Interface edits in an antibody Fv against heat shock protein HslJ

The target was heat shock protein HslJ from Erwiniaceae, possibly one domain of it: MKRTLAVLTAAMVLGGCSSAAQHDAQASLANRNFVLTTVDGQSISAPQGMKPGINFSDEMRVTGVMCNRFFGQGTLKDNVLSVPQMASTRMMCSDPKLNQWEMAIGKMLTAGATVKLEQNTLTLTGAGHSLVYRAQ

The starting Fv, numbered sequentially along each chain, was: VH: EVQLQQSGAELARPGASVKLSCKASGYTFTDHSMQWVKQRPGQGLEWIGAINTKKGKTRYIQNFKGKATLTADKSSSTAYMQLSSLASEDSAVYYCARGLGLDLAIGMDYWGQGTSVTVSS VL: DIVMTQSPASLSMAIGEKVTIRCITSTDLFGFRNWYQQKPGEPPKLLISELEKRQPGVPSRFSSSGYGTDFVFTIENMLSEDVADYYCLQAYSNPTTFGGGTKLEIK

Predicted starting complex, target first:
Amino acid sequence: MKRTLAVLTAAMVLGGCSSAAQHDAQASLANRNFVLTTVDGQSISAPQGMKPGINFSDEMRVTGVMCNRFFGQGTLKDNVLSVPQMASTRMMCSDPKLNQWEMAIGKMLTAGATVKLEQNTLTLTGAGHSLVYRAQ
Amino acid sequence: EVQLQQSGAELARPGASVKLSCKASGYTFTDHSMQWVKQRPGQGLEWIGAINTKKGKTRYIQNFKGKATLTADKSSSTAYMQLSSLASEDSAVYYCARGLGLDLAIGMDYWGQGTSVTVSS
Amino acid sequence: DIVMTQSPASLSMAIGEKVTIRCITSTDLFGFRNWYQQKPGEPPKLLISELEKRQPGVPSRFSSSGYGTDFVFTIENMLSEDVADYYCLQAYSNPTTFGGGTKLEIK
Repeated sequence: MKRTLAVLTAAMVLGGCSSAAQHDAQASLANRNFVLTTVDGQSISAPQGMKPGINFSDEMRVTGVMCNRFFGQGTLKDNVLSVPQMASTRMMCSDPKLNQWEMAIGKMLTAGATVKLEQNTLTLTGAGHSLVYRAQ
Repeated sequence: EVQLQQSGAELARPGASVKLSCKASGYTFTDHSMQWVKQRPGQGLEWIGAINTKKGKTRYIQNFKGKATLTADKSSSTAYMQLSSLASEDSAVYYCARGLGLDLAIGMDYWGQGTSVTVSS
Repeated sequence: DIVMTQSPASLSMAIGEKVTIRCITSTDLFGFRNWYQQKPGEPPKLLISELEKRQPGVPSRFSSSGYGTDFVFTIENMLSEDVADYYCLQAYSNPTTFGGGTKLEIK
């Protein structure tokens, strides 16, 4: 006769198990469009026909736009997103603020940005800047 | 160079299952997703799904959930697609295609020659 | 799912003419737009990938441009070898979706 042992699975994240928290953050970001709403504490107005935004794949490939389109393979570790080899298109932005925002996100993602996601609000912080996005 | 060699044509009866293979060579199999595309005669391209060949994660378009099952064997660098409960509308050419990276939603650069599946009563 | 509306469904052009194929998407793709060519009896071939990047060996007469949700694929100076079906594809978000295709023929 085999003994039947009911294994109670405690859904407890131990302090050394950072991969569970990393999975939650990565899964919560993936395949969602985030539209930029705030730069350095200031609400923004999107240019006509353009909505600066960012998207993440299942494997943390980052795609987005300010004025130029950008993409790159990211990594998310301990809530820090980095994209060390980011590619972009190169056109002159008619709005000078877009050039500044492009430089900011470029610095943030290459150096590493702290990610905070609260349901539908994504905040990227790093390189002296703060970007707030809303999920579409 | 990069090659994707697909298995030969299949003739099946309604209700049967077939398993198609796609053998990869000329690159590191686990660095690229494998994706599958259906094309009925005279029709356009229809994306079926993809598999992350390193982690085994899959995604399917809704119409193929329960119809297609994707697997990959790292040791043989071979991806598989099983089609179940075959019907006449499943008669098509099925392509495998290599993703530009491991993502399940990414462009496809190299394609197999296609496998014809014919379902007849 | 992201809808890719491709037009025209068919197109007849003379040698040397400019070919224009349009793809309208239900959402902004951020640069994951791809264009495929499929000649009769052959598998599809990637011509132009993300950020309008021509693939190695693809002639410069092929290009793509566009902004927002409206994208254009162009063949300058059509040649007889360009007779094929053409597809746009988004791989921006799961699931990946194709446009309906454009059959290009010689007039």

No binding was measured here; every structure and effect is a prediction.

The first variant combined VH K55Q and VH D103V, and the predicted result was a large loss in affinity against the reference, initially the starting design. K55 in CDR-H2 had formed a salt bridge with target E59, while D103 in CDR-H3 had hydrogen-bonded to target S57 and the E59 backbone. Glutamine lacks the charge and valine the polar atoms for these roles. No reliable pose emerged, and neither edit could be blamed individually.

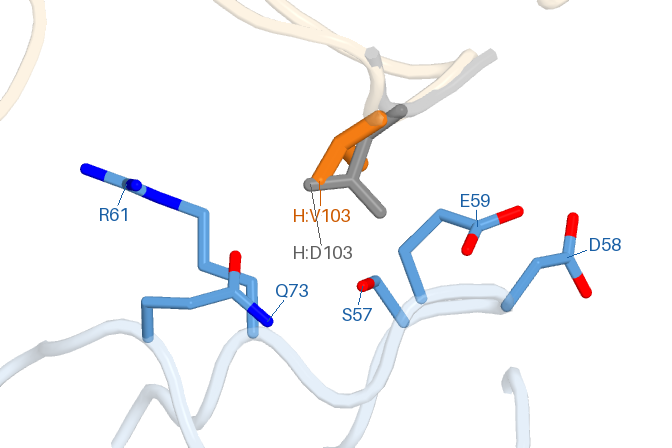
VH D103V laid onto the earlier pose near target S57, E59 and R61, with the old side chain gray, the new one orange and target residues blue. These views use one predicted model apiece and draw its polar contacts as dashes; the description keeps to bonds found in a majority of the models.

For VH D103E with VH L104V, predicted binding suffered heavily. Glutamate kept the charge but added a carbon, possibly misplacing the hydrogen bonds to target S57 and E59. Valine shortened a neighbor that had only grazed target D58. Both edits were conservative, yet the complex could not be modelled convincingly.

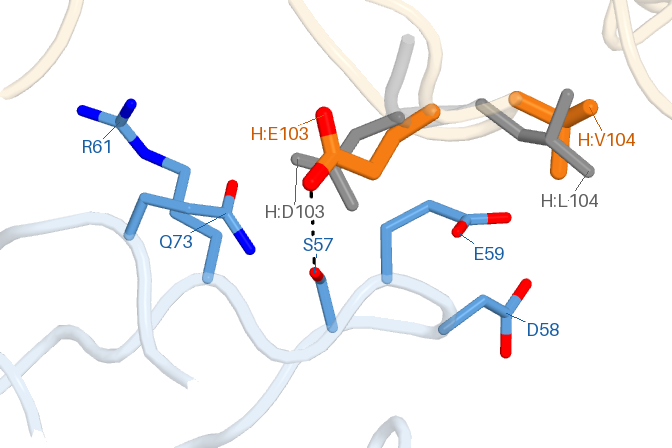
VH D103E and L104V beside target S57, D58 and E59.

Next came VH N52R with VL S93E, a pair predicted to hurt binding. N52 had hydrogen-bonded to target E59, and S93 in CDR-L3 had lightly touched target N31. Arginine suits an acidic partner in principle, but may have been too long here, and glutamate added charge near an acidic loop. Without a dependable pose, both explanations remained conjecture.

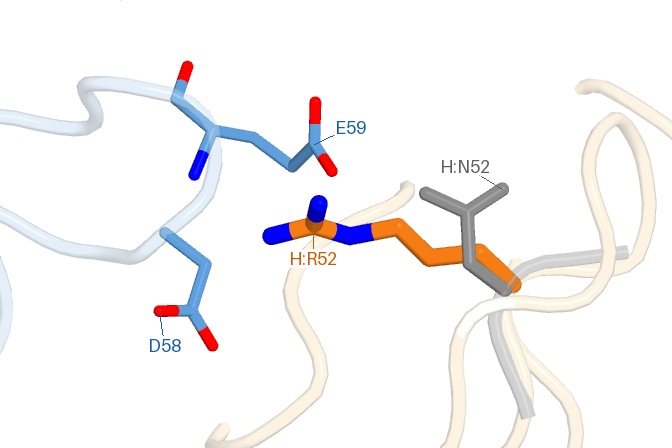
VH N52R laid onto the earlier pose near target D58 and E59.

Versus the reference, the variant with VH N52Y and VL E50R was probably a much weaker binder. Tyrosine put a bulky ring where a small amide had bonded to target E59. E50 in CDR-L2 had formed a salt bridge with target R61, so arginine presumably turned attraction into repulsion. The binding mode became uncertain.

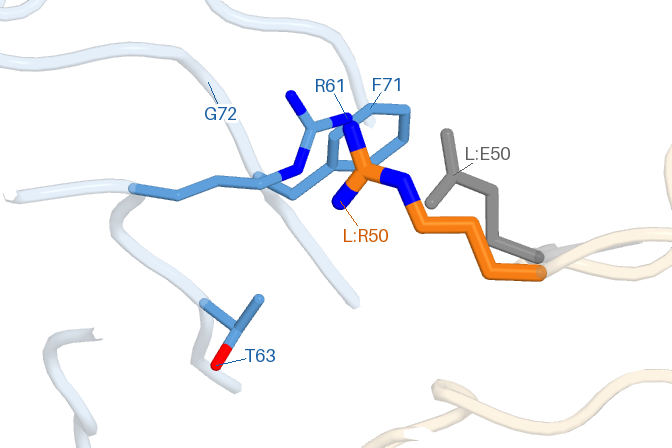
VL E50R laid onto the earlier pose near target R61, T63 and F71.

The verdict on VH D103Q with VL Y92D was a probable loss in affinity. Glutamine removed the charge and lengthened the side chain facing target S57 and E59. Y92 in CDR-L3 had both packed against and hydrogen-bonded to target N33 and N55, a reach that aspartate could hardly match. No clear pose showed which change mattered more.

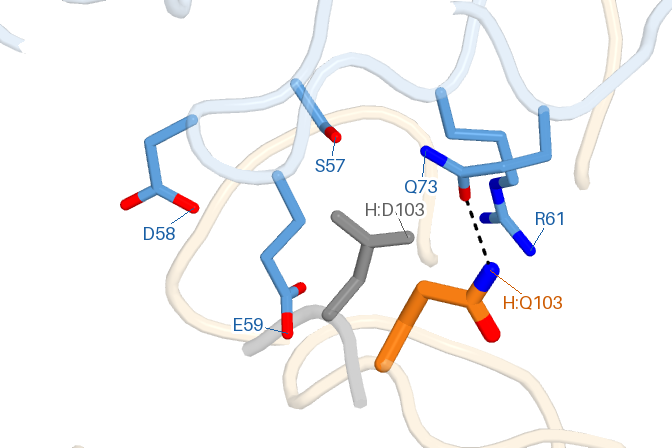
VH D103Q beside target S57, E59 and R61.

With VH I106Q and VL E50L, predicted binding fell sharply, and the Fv found no convincing placement. Both positions faced target R61: I106 in CDR-H3 had brushed it, and E50 had paired with its charge. Leucine cannot form a salt bridge, which made it the likelier cause.

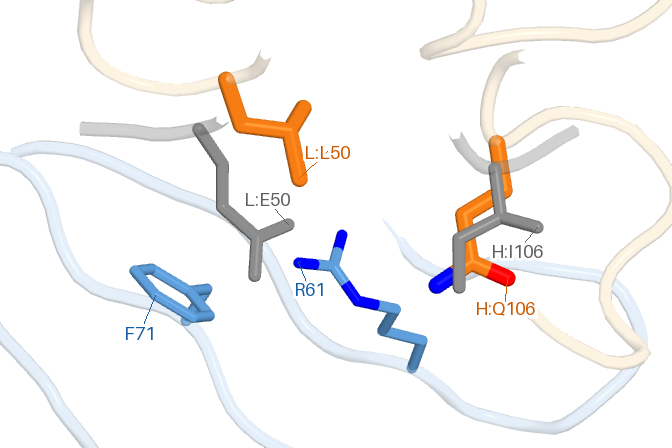
VL E50L and VH I106Q near target R61 and F71.

The pairing of VH R59H and VL F30Q was predicted to damage binding severely. R59 in CDR-H2 had formed a salt bridge with target D58, which a shorter, mostly neutral histidine would struggle to keep. F30 in CDR-L1 had lain on target G53, I54, G64 and V65, where the glycines leave a flat strand surface suited to a ring. The variant gave no trustworthy pose.

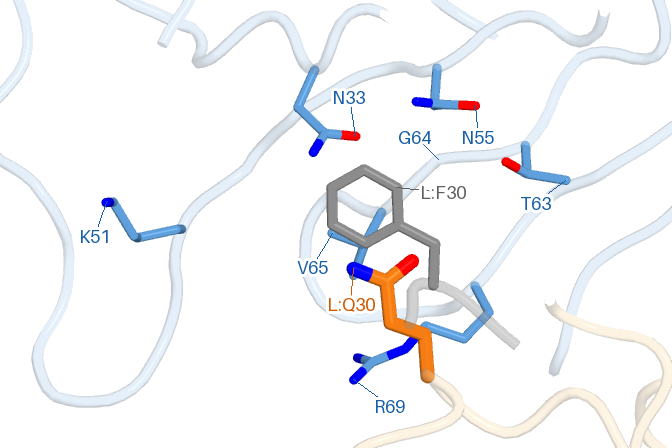
VL F30Q near target T63, G64, V65 and R69.

Compared with the reference, VH D103Y alone was probably an equally good binder. The ring gave up the aspartate's hydrogen bonds and packed on target E59 and Q73. The pose shifted, and the backbones of VH L104 and A105 bonded to E59, while VH N52 and K55 lost their bonds to it. Gains and losses apparently cancelled, and the edit was not kept.

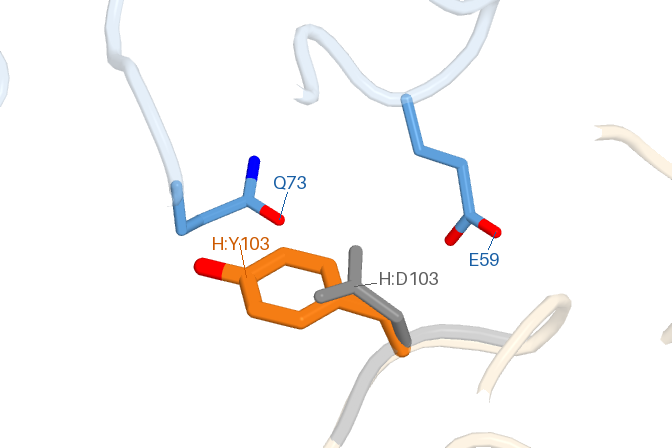
VH D103Y near target E59 and Q73, with the old binder laid onto the new pose.

The assessment of VL F30Q alone was probably no real difference in affinity, so the reference stayed. In a shifted pose, glutamine left the flat patch, packed on target R69 and made a backbone hydrogen bond with it. This suggested that the earlier pair had failed through VH R59H or the combination, although the R59 salt bridge to target D58 also disappeared here without a net penalty.

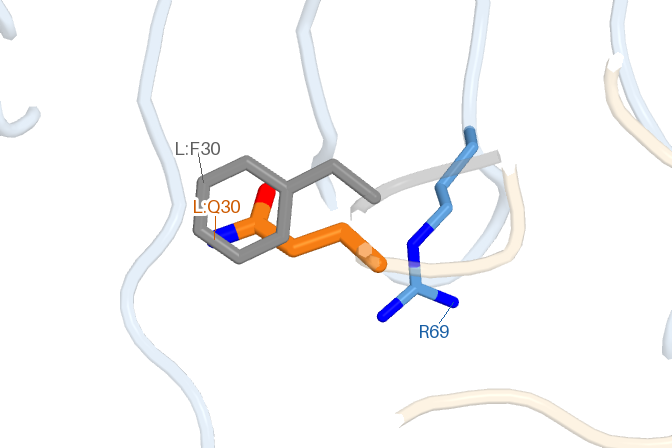
VL F30Q near target R69, with the old binder laid onto the new pose.

As for VL E50L alone, predicted binding suffered greatly, with no reliable pose. This edit was therefore sufficient to explain the loss seen alongside VH I106Q. Together with the E50R variant, it suggested that this position needed an acid opposite target R61.

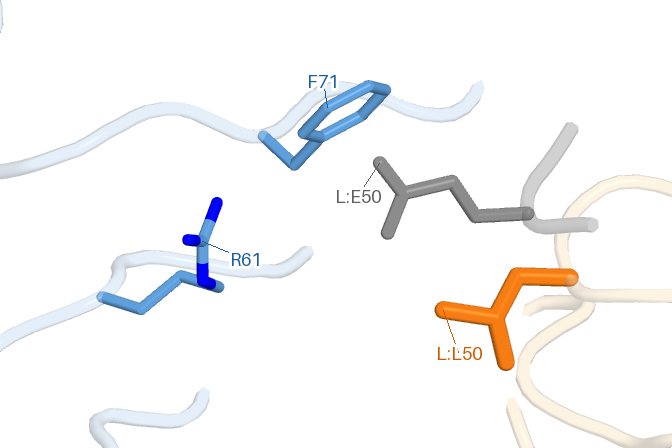
VL E50L near target R61 and F71.

The single edit VH A105N was predicted to help binding, and the variant became the reference. Alanine at this CDR-H3 position had made no steady contact, whereas asparagine lightly touched target N31, D58 and R61, polar surroundings suited to an amide. VH R59 gained a hydrogen bond to N31 and VL Y67 packed on target V65, but VL N94 lost its bonds to N31 and D58. These exchanges did not clearly explain the gain.

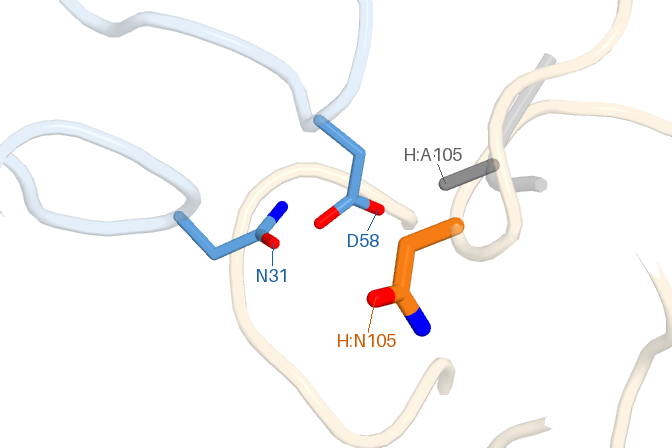
VH A105N near target N31 and D58.

Against this reference, the variant with VH I106Y and VL Y92Q was probably the stronger binder, and both edits were carried forward. Y106 packed on target R61 as isoleucine had, perhaps benefiting from the attraction between an aromatic ring and arginine. Y92 had by then been packing on target N55 and T63; glutamine kept the N55 contact and hydrogen-bonded to target N33. VL D28 gained a bond to target Q136. Neither edit could be credited alone. The VL E50 salt bridge dropped out of this model, so the value of that acid may extend beyond one ion pair.

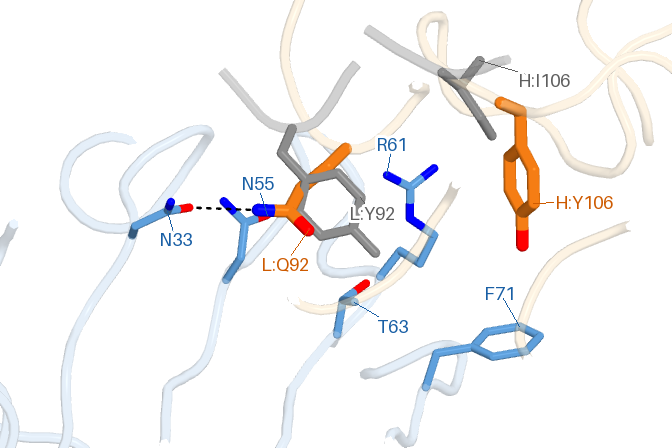
VL Y92Q and VH I106Y among target N33, N55, R61 and T63.

For VH D103F with VH Y106G, the prediction was a loss in affinity. Phenylalanine traded the aspartate's hydrogen bonds for packing on target E59, R61 and Q73, and VH K55 lost its salt bridge. Glycine left only a faint contact where tyrosine had covered R61. Since a ring at 103 had been tolerated before, the missing tyrosine or a more flexible loop was the likelier cause.

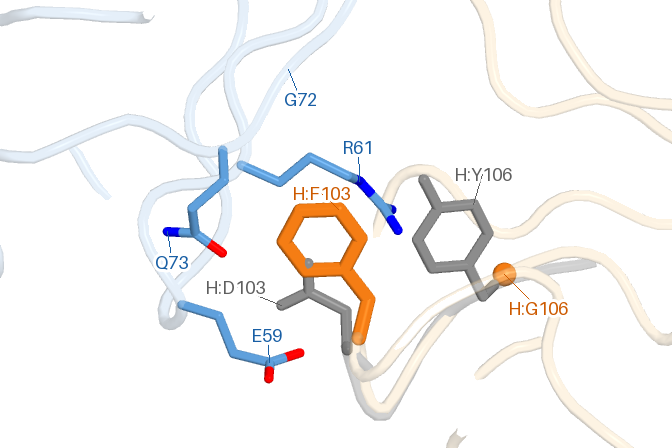
VH D103F and Y106G near target E59, R61 and Q73, with the old binder laid onto the new pose.

In the case of VL F32L with VL Q92R, predicted binding suffered. F32 in CDR-L1 had packed on target R61, T63 and F71, and leucine kept only the last two. Arginine abandoned target N33 and N55 and merely grazed R61, a like charge. VL D28 also lost its contacts with target N33 and K51. Either edit could have contributed.

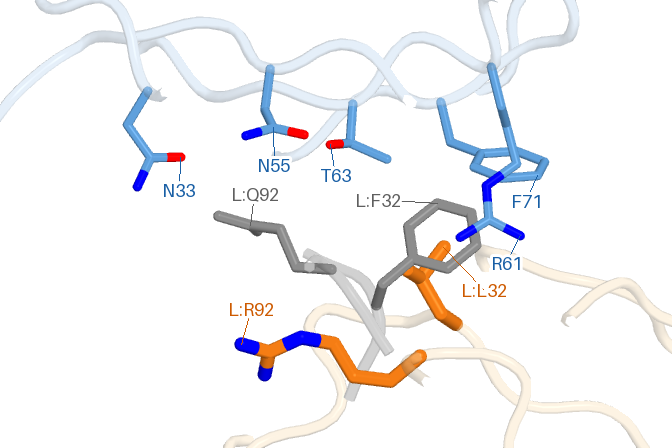
VL F32L and Q92R among target N33, N55, R61, T63 and F71.

The combination of VH D103F and VL L29N was predicted to help binding, and it became the reference. F103 again replaced the aspartate's hydrogen bonds with packing on target E59, R61 and Q73, this time with Y106 retained. VH N52 and the VH L104 backbone bonded to E59, apparently offsetting the lost VH K55 salt bridge. Position 29 in CDR-L1 made no steady contact before or after. The contacts thus pointed to F103, though an indirect effect of N29 could not be excluded.

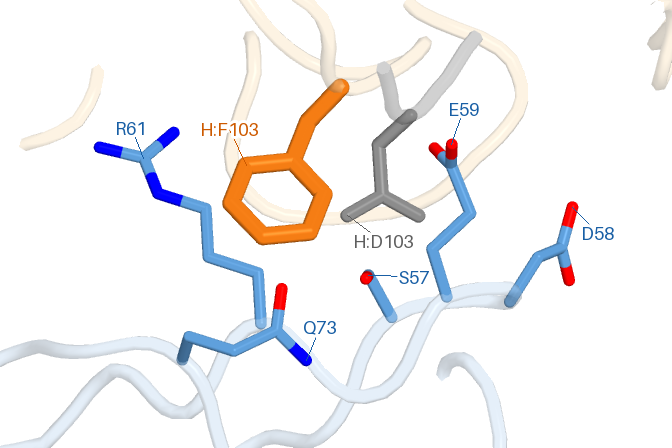
VH D103F beside target E59, R61 and Q73.

This was the best design overall, with a confidently modelled interface and far better predicted binding than the start. It carried VH D103F, A105N and I106Y, and VL L29N and Y92Q.

The final sequence was: VH: EVQLQQSGAELARPGASVKLSCKASGYTFTDHSMQWVKQRPGQGLEWIGAINTKKGKTRYIQNFKGKATLTADKSSSTAYMQLSSLASEDSAVYYCARGLGLFLNYGMDYWGQGTSVTVSS VL: DIVMTQSPASLSMAIGEKVTIRCITSTDNFGFRNWYQQKPGEPPKLLISELEKRQPGVPSRFSSSGYGTDFVFTIENMLSEDVADYYCLQAQSNPTTFGGGTKLEIK

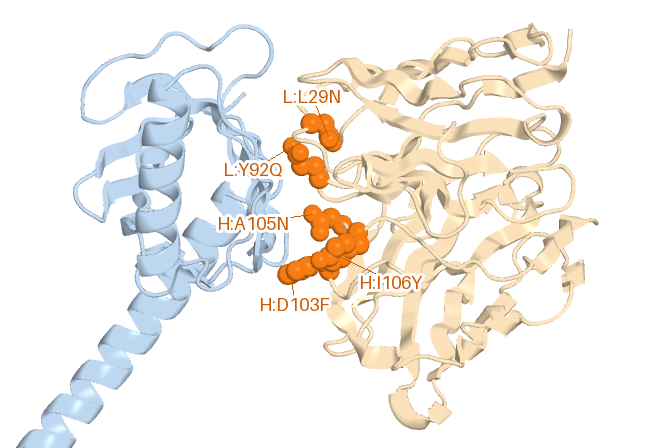
The final complex, with the target pale blue, the binder pale orange and side chains that differ from the start as orange spheres.

The predictions favored a binder that surrounded target R61 with an acid at VL 50 and aromatic rings at VH 103 and 106, alongside a small amide at VH 105. The D58–E59 loop of the target was held by VH N52, R59 and the L104 backbone. Its strand face took rings at VL 30 and 32, although glutamine was tolerated at 30, and its R69 paired with VL E52. Target N33 and N55 suited a neutral, hydrogen-bonding side chain such as glutamine at VL 92.

The clearest thing the predictions disfavored was removing the acid at VL 50. On evidence from paired edits only, they also argued against a charge at VL 92, bulk at VH 52, histidine at VH 59, leucine at VL 32, glycine at VH 106, and valine, glutamate or glutamine at VH 103.